# Nanobody variants against a bacterial PepSY domain-containing protein

The target is a bacterial PepSY domain-containing protein: MKQLALTILLATISISAHAKKECTSEPKDKWMTEEAFKKKVEAEGYKISKFKQPGTCYEIYGTNKEGKKVEIYFNPVDGSIVKAK

The starting nanobody, numbered sequentially rather than by an antibody scheme: EVQLVESGGGVVQPGGSLRLSCAASGFTDSSNEEYWYRQAAGIERELIASITFGGIAFYVDSVKGRFTISRDNSENTMYLQMNSLRAEDTGLYYCAKVQYGDDDDGSVFFVGKYWGQGTLVTVSS

Computed backbone of the complex, before any changes:
Amino acid sequence: MKQLALTILLATISISAHAKKECTSEPKDKWMTEEAFKKKVEAEGYKISKFKQPGTCYEIYGTNKEGKKVEIYFNPVDGSIVKAK
Amino acid sequence: EVQLVESGGGVVQPGGSLRLSCAASGFTDSSNEEYWYRQAAGIERELIASITFGGIAFYVDSVKGRFTISRDNSENTMYLQMNSLRAEDTGLYYCAKVQYGDDDDGSVFFVGKYWGQGTLVTVSS
């Protein structure tokens, strides 16, 4: 009866992992390359100060074409905005 | 109730031109981005071009300089002008549209991605 505690711990870890940042369910071989993604975002007027890849997202810190500071999470498949602050 | 309908596909010779249209209906928010994809037989769809509502376009290298994406916002229609067509451009062409929403705090967020049915382009002698 003492072995059930391990099962509960594994279940909670799985739930937490699914709640993390999600921008796409598509596998990485369907994502834009980092180079193509940056070209697209820069063509749209963003200046990228920092690029990160949290979870299934491409994330930038930088400025928009008006020069205002932004933090944006993108879907890496098509470079669409998931969330922009 | 949202709908995208492609048209303008057909058969052309290498070096020829076609103009594809994507008519959108049922969308009430103008915060969006639109895309052209193509799918050759036995291959997954590939992004080839995109355009923001403000008219900023992006192209993948294989079509850059030959294809031009544009929008007519008054008609809710996106176009793809395809010039200097090659046999490798043969495939089923899809338009897609991502719709965004705005929160009260000015944040922008994803609402949904919508697809058309496709229009066939065949480039052959």

All structures and binding outcomes here are computed, not measured.

## 1. Phe109Asn

The starting nanobody is the first template, and its CDR3 residue Phe109 only grazes target Val82 and Lys83. Could you assess whether Phe109Asn makes a better or a worse predicted binder?

Result: Neither; it stays comparable, and the template is kept. Asn109 rests against target Lys83, and the aromatic ring seems dispensable.

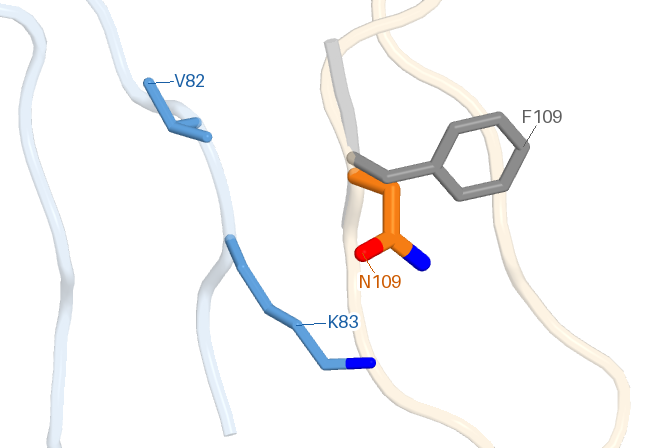
Phe109Asn near target Val82 and Lys83, with the old side chain gray, the new one orange and target residues blue. The close-ups each come from a single predicted structure, whose polar contacts are dashed; the text counts only contacts that most of the models share.

## 2. Val108Gln

In CDR3, Val108 forms a backbone-to-backbone hydrogen bond with target Ala84. Could Val108Gln give a tighter predicted hold?

Result: No, a looser hold is expected, so Val108 stays. The new contacts are uncertain, but branched valine may better support the extended backbone that pairs with this target strand.

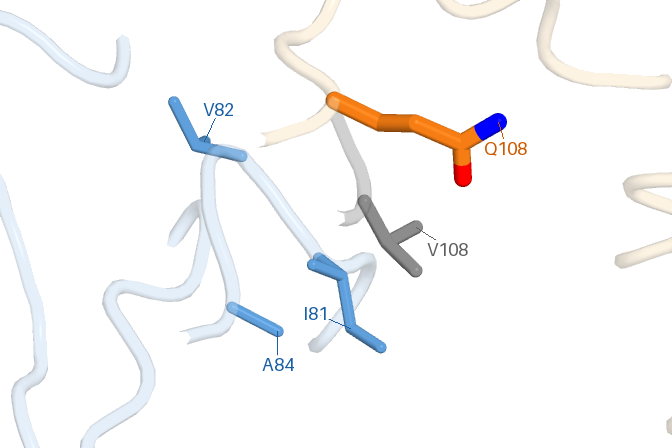
Val108Gln overlaid on the template's pose, near target Ile81, Val82 and Ala84.

## 3. Glu33Lys and Tyr35Arg

In CDR1, Glu33 forms a salt bridge with target Lys40 and lies near the like-charged target Glu44, while Tyr35 rests on target Asp78. Does predicted binding rise after Glu33Lys and Tyr35Arg?

Result: No, it falls sharply, and the pair is dropped. No reliable binding mode emerges. Lys33 may repel target Lys40, though this variant alone cannot separate the substitutions.

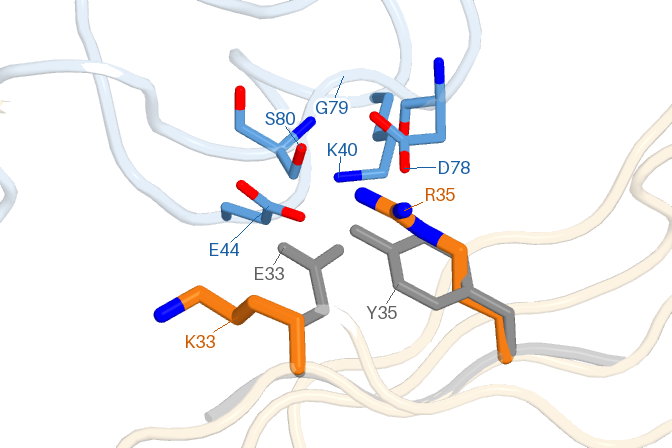
Glu33Lys and Tyr35Arg overlaid on the template's pose, near target Lys40, Glu44 and Asp78.

## 4. Phe58Arg

In CDR2, Phe58 lies against target Met32, Lys39 and Lys40. After Phe58Arg, does modelled binding go down?

Result: Yes, it goes down, and Phe58 stays. The variant's placement is uncertain, but a positive charge probably suits two lysines less well than a ring that can cover their hydrocarbon stems.

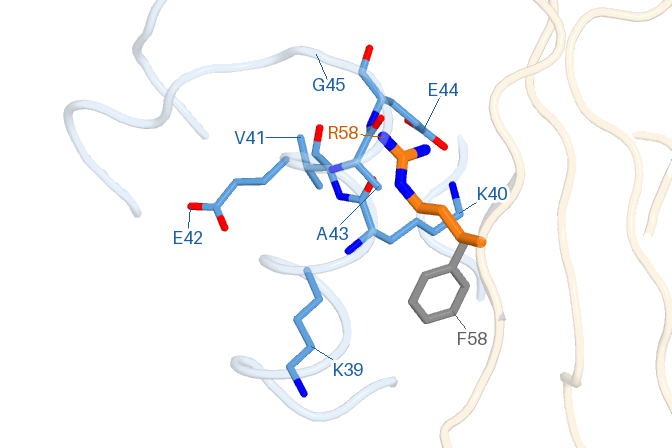
Phe58Arg overlaid on the template's pose, near target Lys39, Lys40 and Ala43.

## 5. Ser50Asp and Val108Thr

Ser50 in CDR2 just brushes target Lys40, and Val108 pairs with the backbone of target Ala84. Is Ser50Asp with Val108Thr a predicted gain, a loss or neutral?

Result: Loss, and neither is kept. The contacts are unresolved. Threonine retains valine's branching, so the cost may come from its polarity, from partly burying Asp50, or from both.

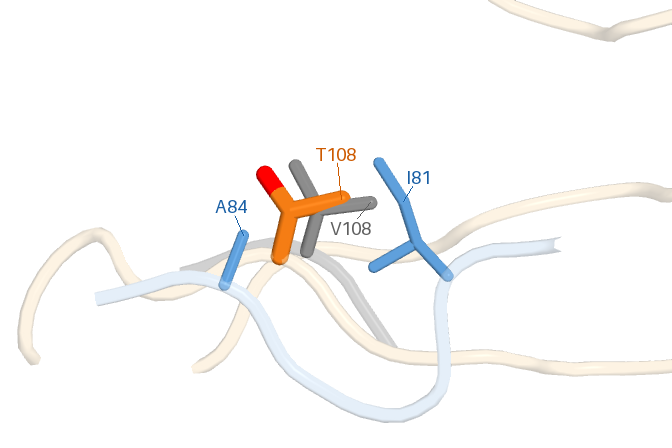
Val108Thr beside target Ile81 and Ala84.

## 6. Ile56Tyr and Val98Ser

Ile56 in CDR2 touches target Glu44, and Val98 in CDR3 touches target Ser80. Would Ile56Tyr with Val98Ser make a better or a worse predicted binder?

Result: A worse binder, so the template stands. With no dependable structure, the cause is open: tyrosine may be too bulky, or serine may give up useful nonpolar contact.

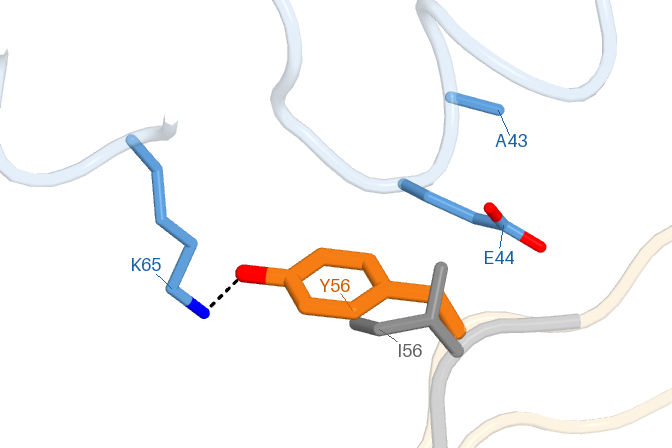
Ile56Tyr beside target Ala43, Glu44 and Lys65.

## 7. Tyr35Arg

The binder's Tyr35 sits against Asp78 in a target loop. Could Tyr35Arg alone tighten the modelled hold?

Result: Yes, a far tighter hold is predicted, and this becomes the template. Arg35 forms a salt bridge with target Asp78 and a hydrogen bond to its backbone, which probably outweigh the nearby positive charge of target Lys40.

Elsewhere, binder Leu47 gains contact with target Lys40, binder Phe58 trades target Met32 for Ala43, and binder Val98 leaves target Ser80. Variant 3 differs from this one only by Glu33Lys, which points to that charge reversal as its problem.

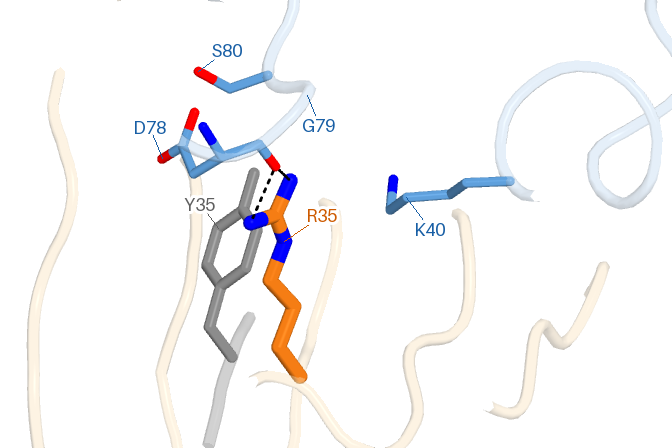
Tyr35Arg beside target Lys40, Asp78, Gly79 and Ser80.

## 8. Lys113Ile

Lys113 in CDR3 also forms a salt bridge with target Asp78. Does computed binding rise after Lys113Ile?

Result: No, it falls steeply, and Lys113 stays. The variant cannot be placed reliably. Isoleucine has no charge to offer the aspartate, and Arg35 apparently cannot compensate.

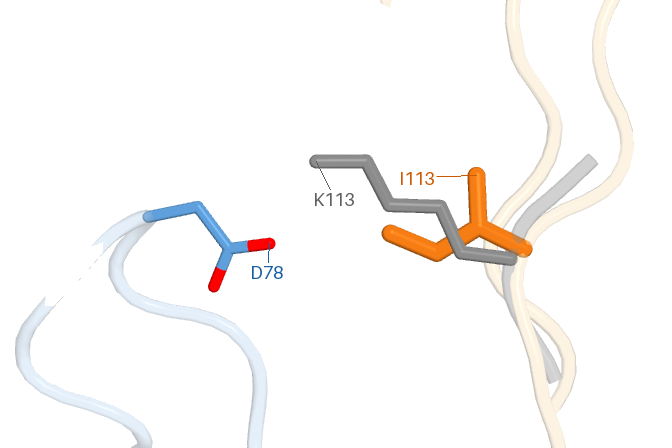
Lys113Ile beside target Asp78.

## 9. Ser107Asn

Ser107 in CDR3 makes only glancing contact with target Lys83, Ala84 and Lys85. After Ser107Asn, does predicted binding go down?

Result: No, it goes up instead, and Asn107 joins the template. It settles against target Lys83, which loses its salt bridge with binder Asp103. The larger neutral side chain may fit the strand closely enough to repay that loss.

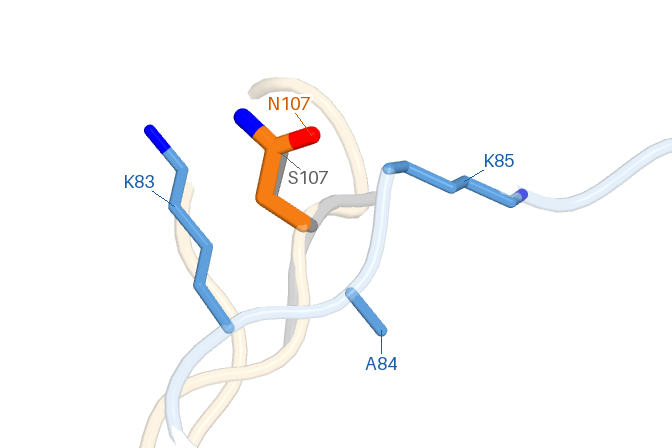
Ser107Asn beside target Lys83, Ala84 and Lys85.

## 10. Tyr100Leu and Asn107Asp

In CDR3, Tyr100 leans on target Ile81 and hydrogen-bonds to its backbone, while Asn107 contacts target Lys83. Is Tyr100Leu with Asn107Asp a computed gain, a loss or neutral?

Result: A large loss, and both are discarded. The bound arrangement is unclear. Leucine lacks tyrosine's hydrogen-bonding hydroxyl, a plausible cause, but Asp107 may contribute despite the lysines nearby.

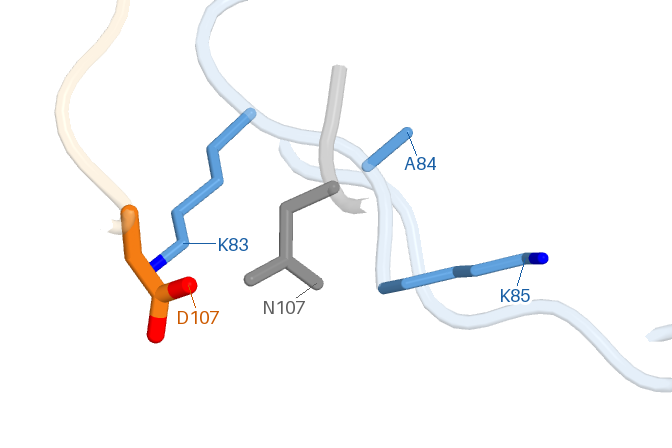
Asn107Asp overlaid on the template's pose, near target Lys83, Ala84 and Lys85.

## 11. Gly54Gln and Ile56Met

In CDR2, Gly54 has no lasting contact with the target, and Ile56 rests on target Glu44. Do Gly54Gln and Ile56Met make a better or a worse predicted binder?

Result: A better binder, and both enter the template. Gln54 lies against target Lys65 and hydrogen-bonds to target Glu66. Met56 keeps the contact with target Glu44 and also reaches Lys65. Long, flexible side chains seem to extend the interface onto this loop, though neither can be credited alone.

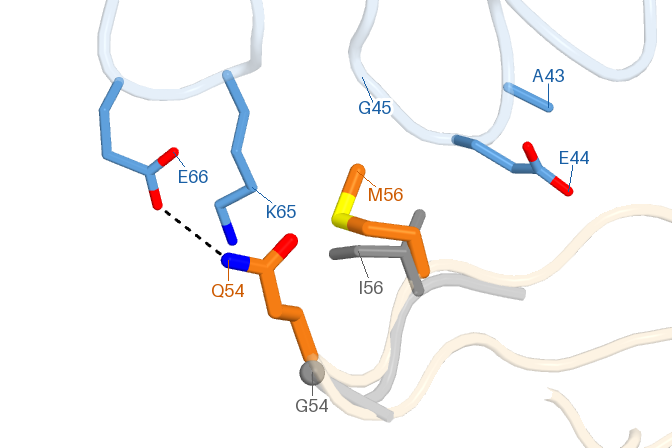
Gly54Gln and Ile56Met beside target Glu44, Lys65 and Glu66.

## 12. Phe58Trp and Tyr100Trp

Binder Phe58 now covers Lys39, Lys40 and Ala43 on a target helix, while binder Tyr100 hydrogen-bonds to target Ile81. Could Phe58Trp with Tyr100Trp tighten the predicted hold?

Result: No, a far looser hold is expected, and the template stands. The new contacts are unknown. Either larger ring could crowd its site, and position 100 again loses its hydroxyl.

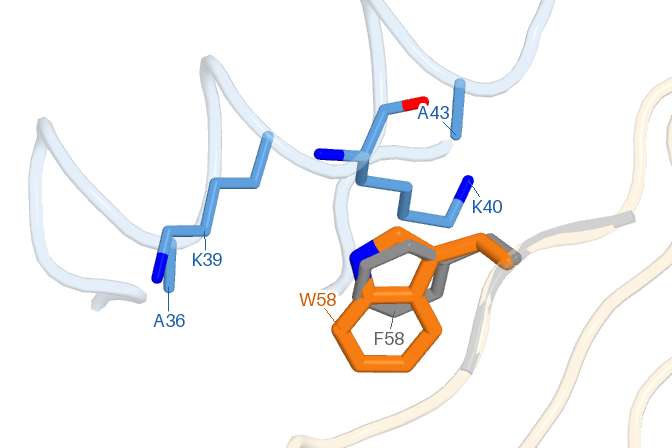
Phe58Trp overlaid on the template's pose, near target Ala36, Lys39, Lys40 and Ala43.

## 13. Phe58Tyr

Binder Phe58 presents a nonpolar ring to target Lys39, Lys40 and Ala43. Does modelled binding rise after Phe58Tyr?

Result: No, it falls a long way, and Phe58 remains. Only a hydroxyl is added, so the site may lack room or a partner for it, though no trustworthy structure confirms this.

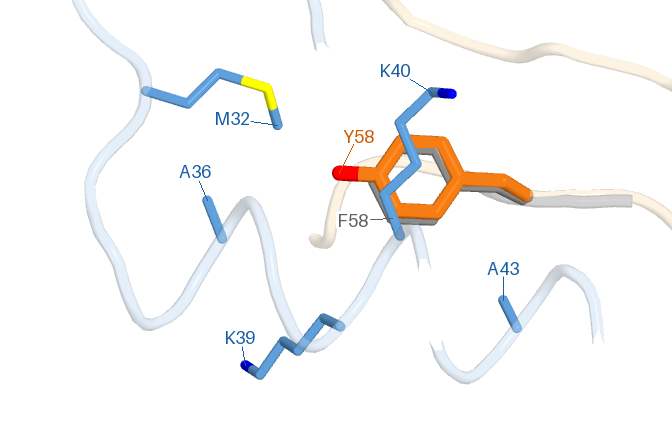
Phe58Tyr overlaid on the template's pose, near target Met32, Lys39, Lys40 and Ala43.

## 14. Arg35Lys and Phe58Ile

Binder Arg35 engages both the side chain and backbone of target Asp78, and binder Phe58 lies on the target helix. After Arg35Lys and Phe58Ile, does predicted binding go down?

Result: Yes, it goes down greatly, and neither is kept. The geometry is uncertain. Lysine preserves the charge but lacks arginine's broad hydrogen-bonding group, and isoleucine lacks a flat ring, so either could be responsible.

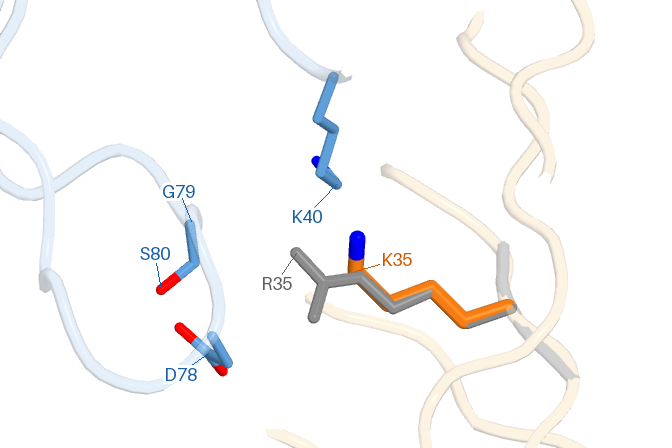
Arg35Lys overlaid on the template's pose, near target Lys40 and Asp78.

## 15. Phe58Glu and Val108Asp

Binder Phe58 contacts target Lys39, Lys40 and Ala43, while binder Val108 pairs with target Ala84. Is Phe58Glu with Val108Asp a predicted gain, a loss or neutral?

Result: A large loss, leaving the template unchanged. No convincing complex emerges. Any attraction to nearby target lysines seems insufficient to replace the nonpolar side chains, although the two effects cannot be separated.

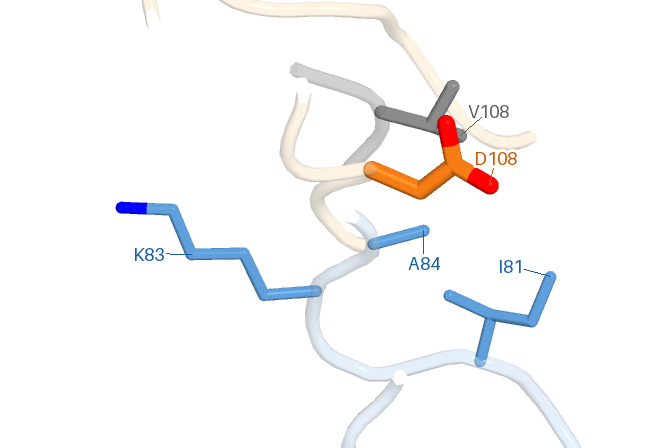
Val108Asp overlaid on the template's pose, near target Ile81, Lys83 and Ala84.

## 16. Ala57Met and Asn107Tyr

Ala57 in CDR2 skims target Ala43, and Asn107 in CDR3 rests on target Lys83. Would Ala57Met with Asn107Tyr make a better or a worse predicted binder?

Result: Neither; it stays comparable, and the template is kept. Met57 still hardly reaches target Ala43, while Tyr107 spans target Lys83 and Lys85. The contacts do not explain why that wider reach brings no gain.

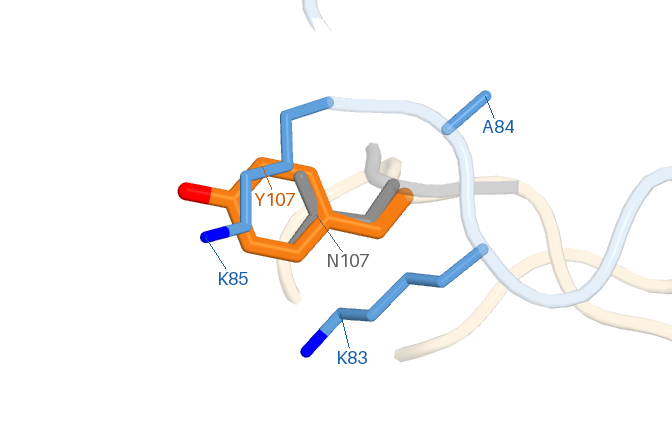
Asn107Tyr beside target Lys83, Ala84 and Lys85.

## What does this target want from a binder?

The best design, predicted to bind far better than the start, carries Tyr35Arg, Gly54Gln, Ile56Met and Ser107Asn: EVQLVESGGGVVQPGGSLRLSCAASGFTDSSNEERWYRQAAGIERELIASITFQGMAFYVDSVKGRFTISRDNSENTMYLQMNSLRAEDTGLYYCAKVQYGDDDDGNVFFVGKYWGQGTLVTVSS

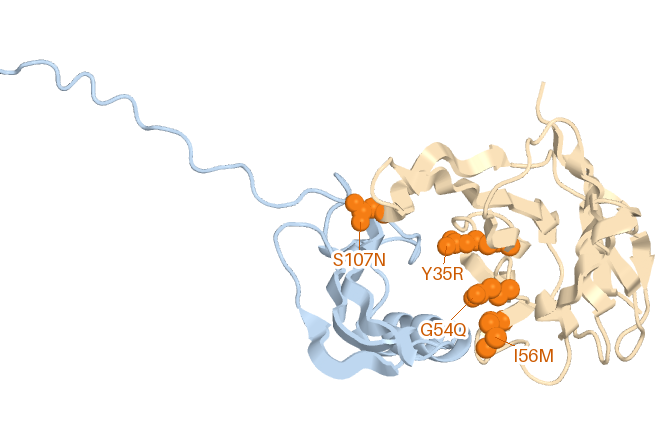
The final complex, with the target pale blue, the binder pale orange and side chains that differ from the start as orange spheres.

The predictions favor precisely placed charges: binder Arg35 and Lys113 around target Asp78, and binder Glu33 facing target Lys40. The nanobody framework adds salt bridges from its own Glu44 and Asp61 to target Lys30 and Lys39, respectively, though no variant tests them.

On the target helix, they favor phenylalanine at binder position 58. Nearby, the flexible binder pair Gln54 and Met56 reaches the target loop at Lys65 and Glu66.

Along the target strand, they favor backbone pairing of binder Val108 and Phe110 with target Ala84 and Val82. These are flanked by binder Tyr100, hydrogen-bonded to target Ile81, and a neutral residue such as binder Asn107 against target Lys83. Binder positions 57 and 109 appear more tolerant.

The predictions argue against reversing the binder's charge at 33, removing it at 113, or putting polar side chains at 58 or 108. Replacing Tyr100 also looks risky, although it is only tested alongside other substitutions.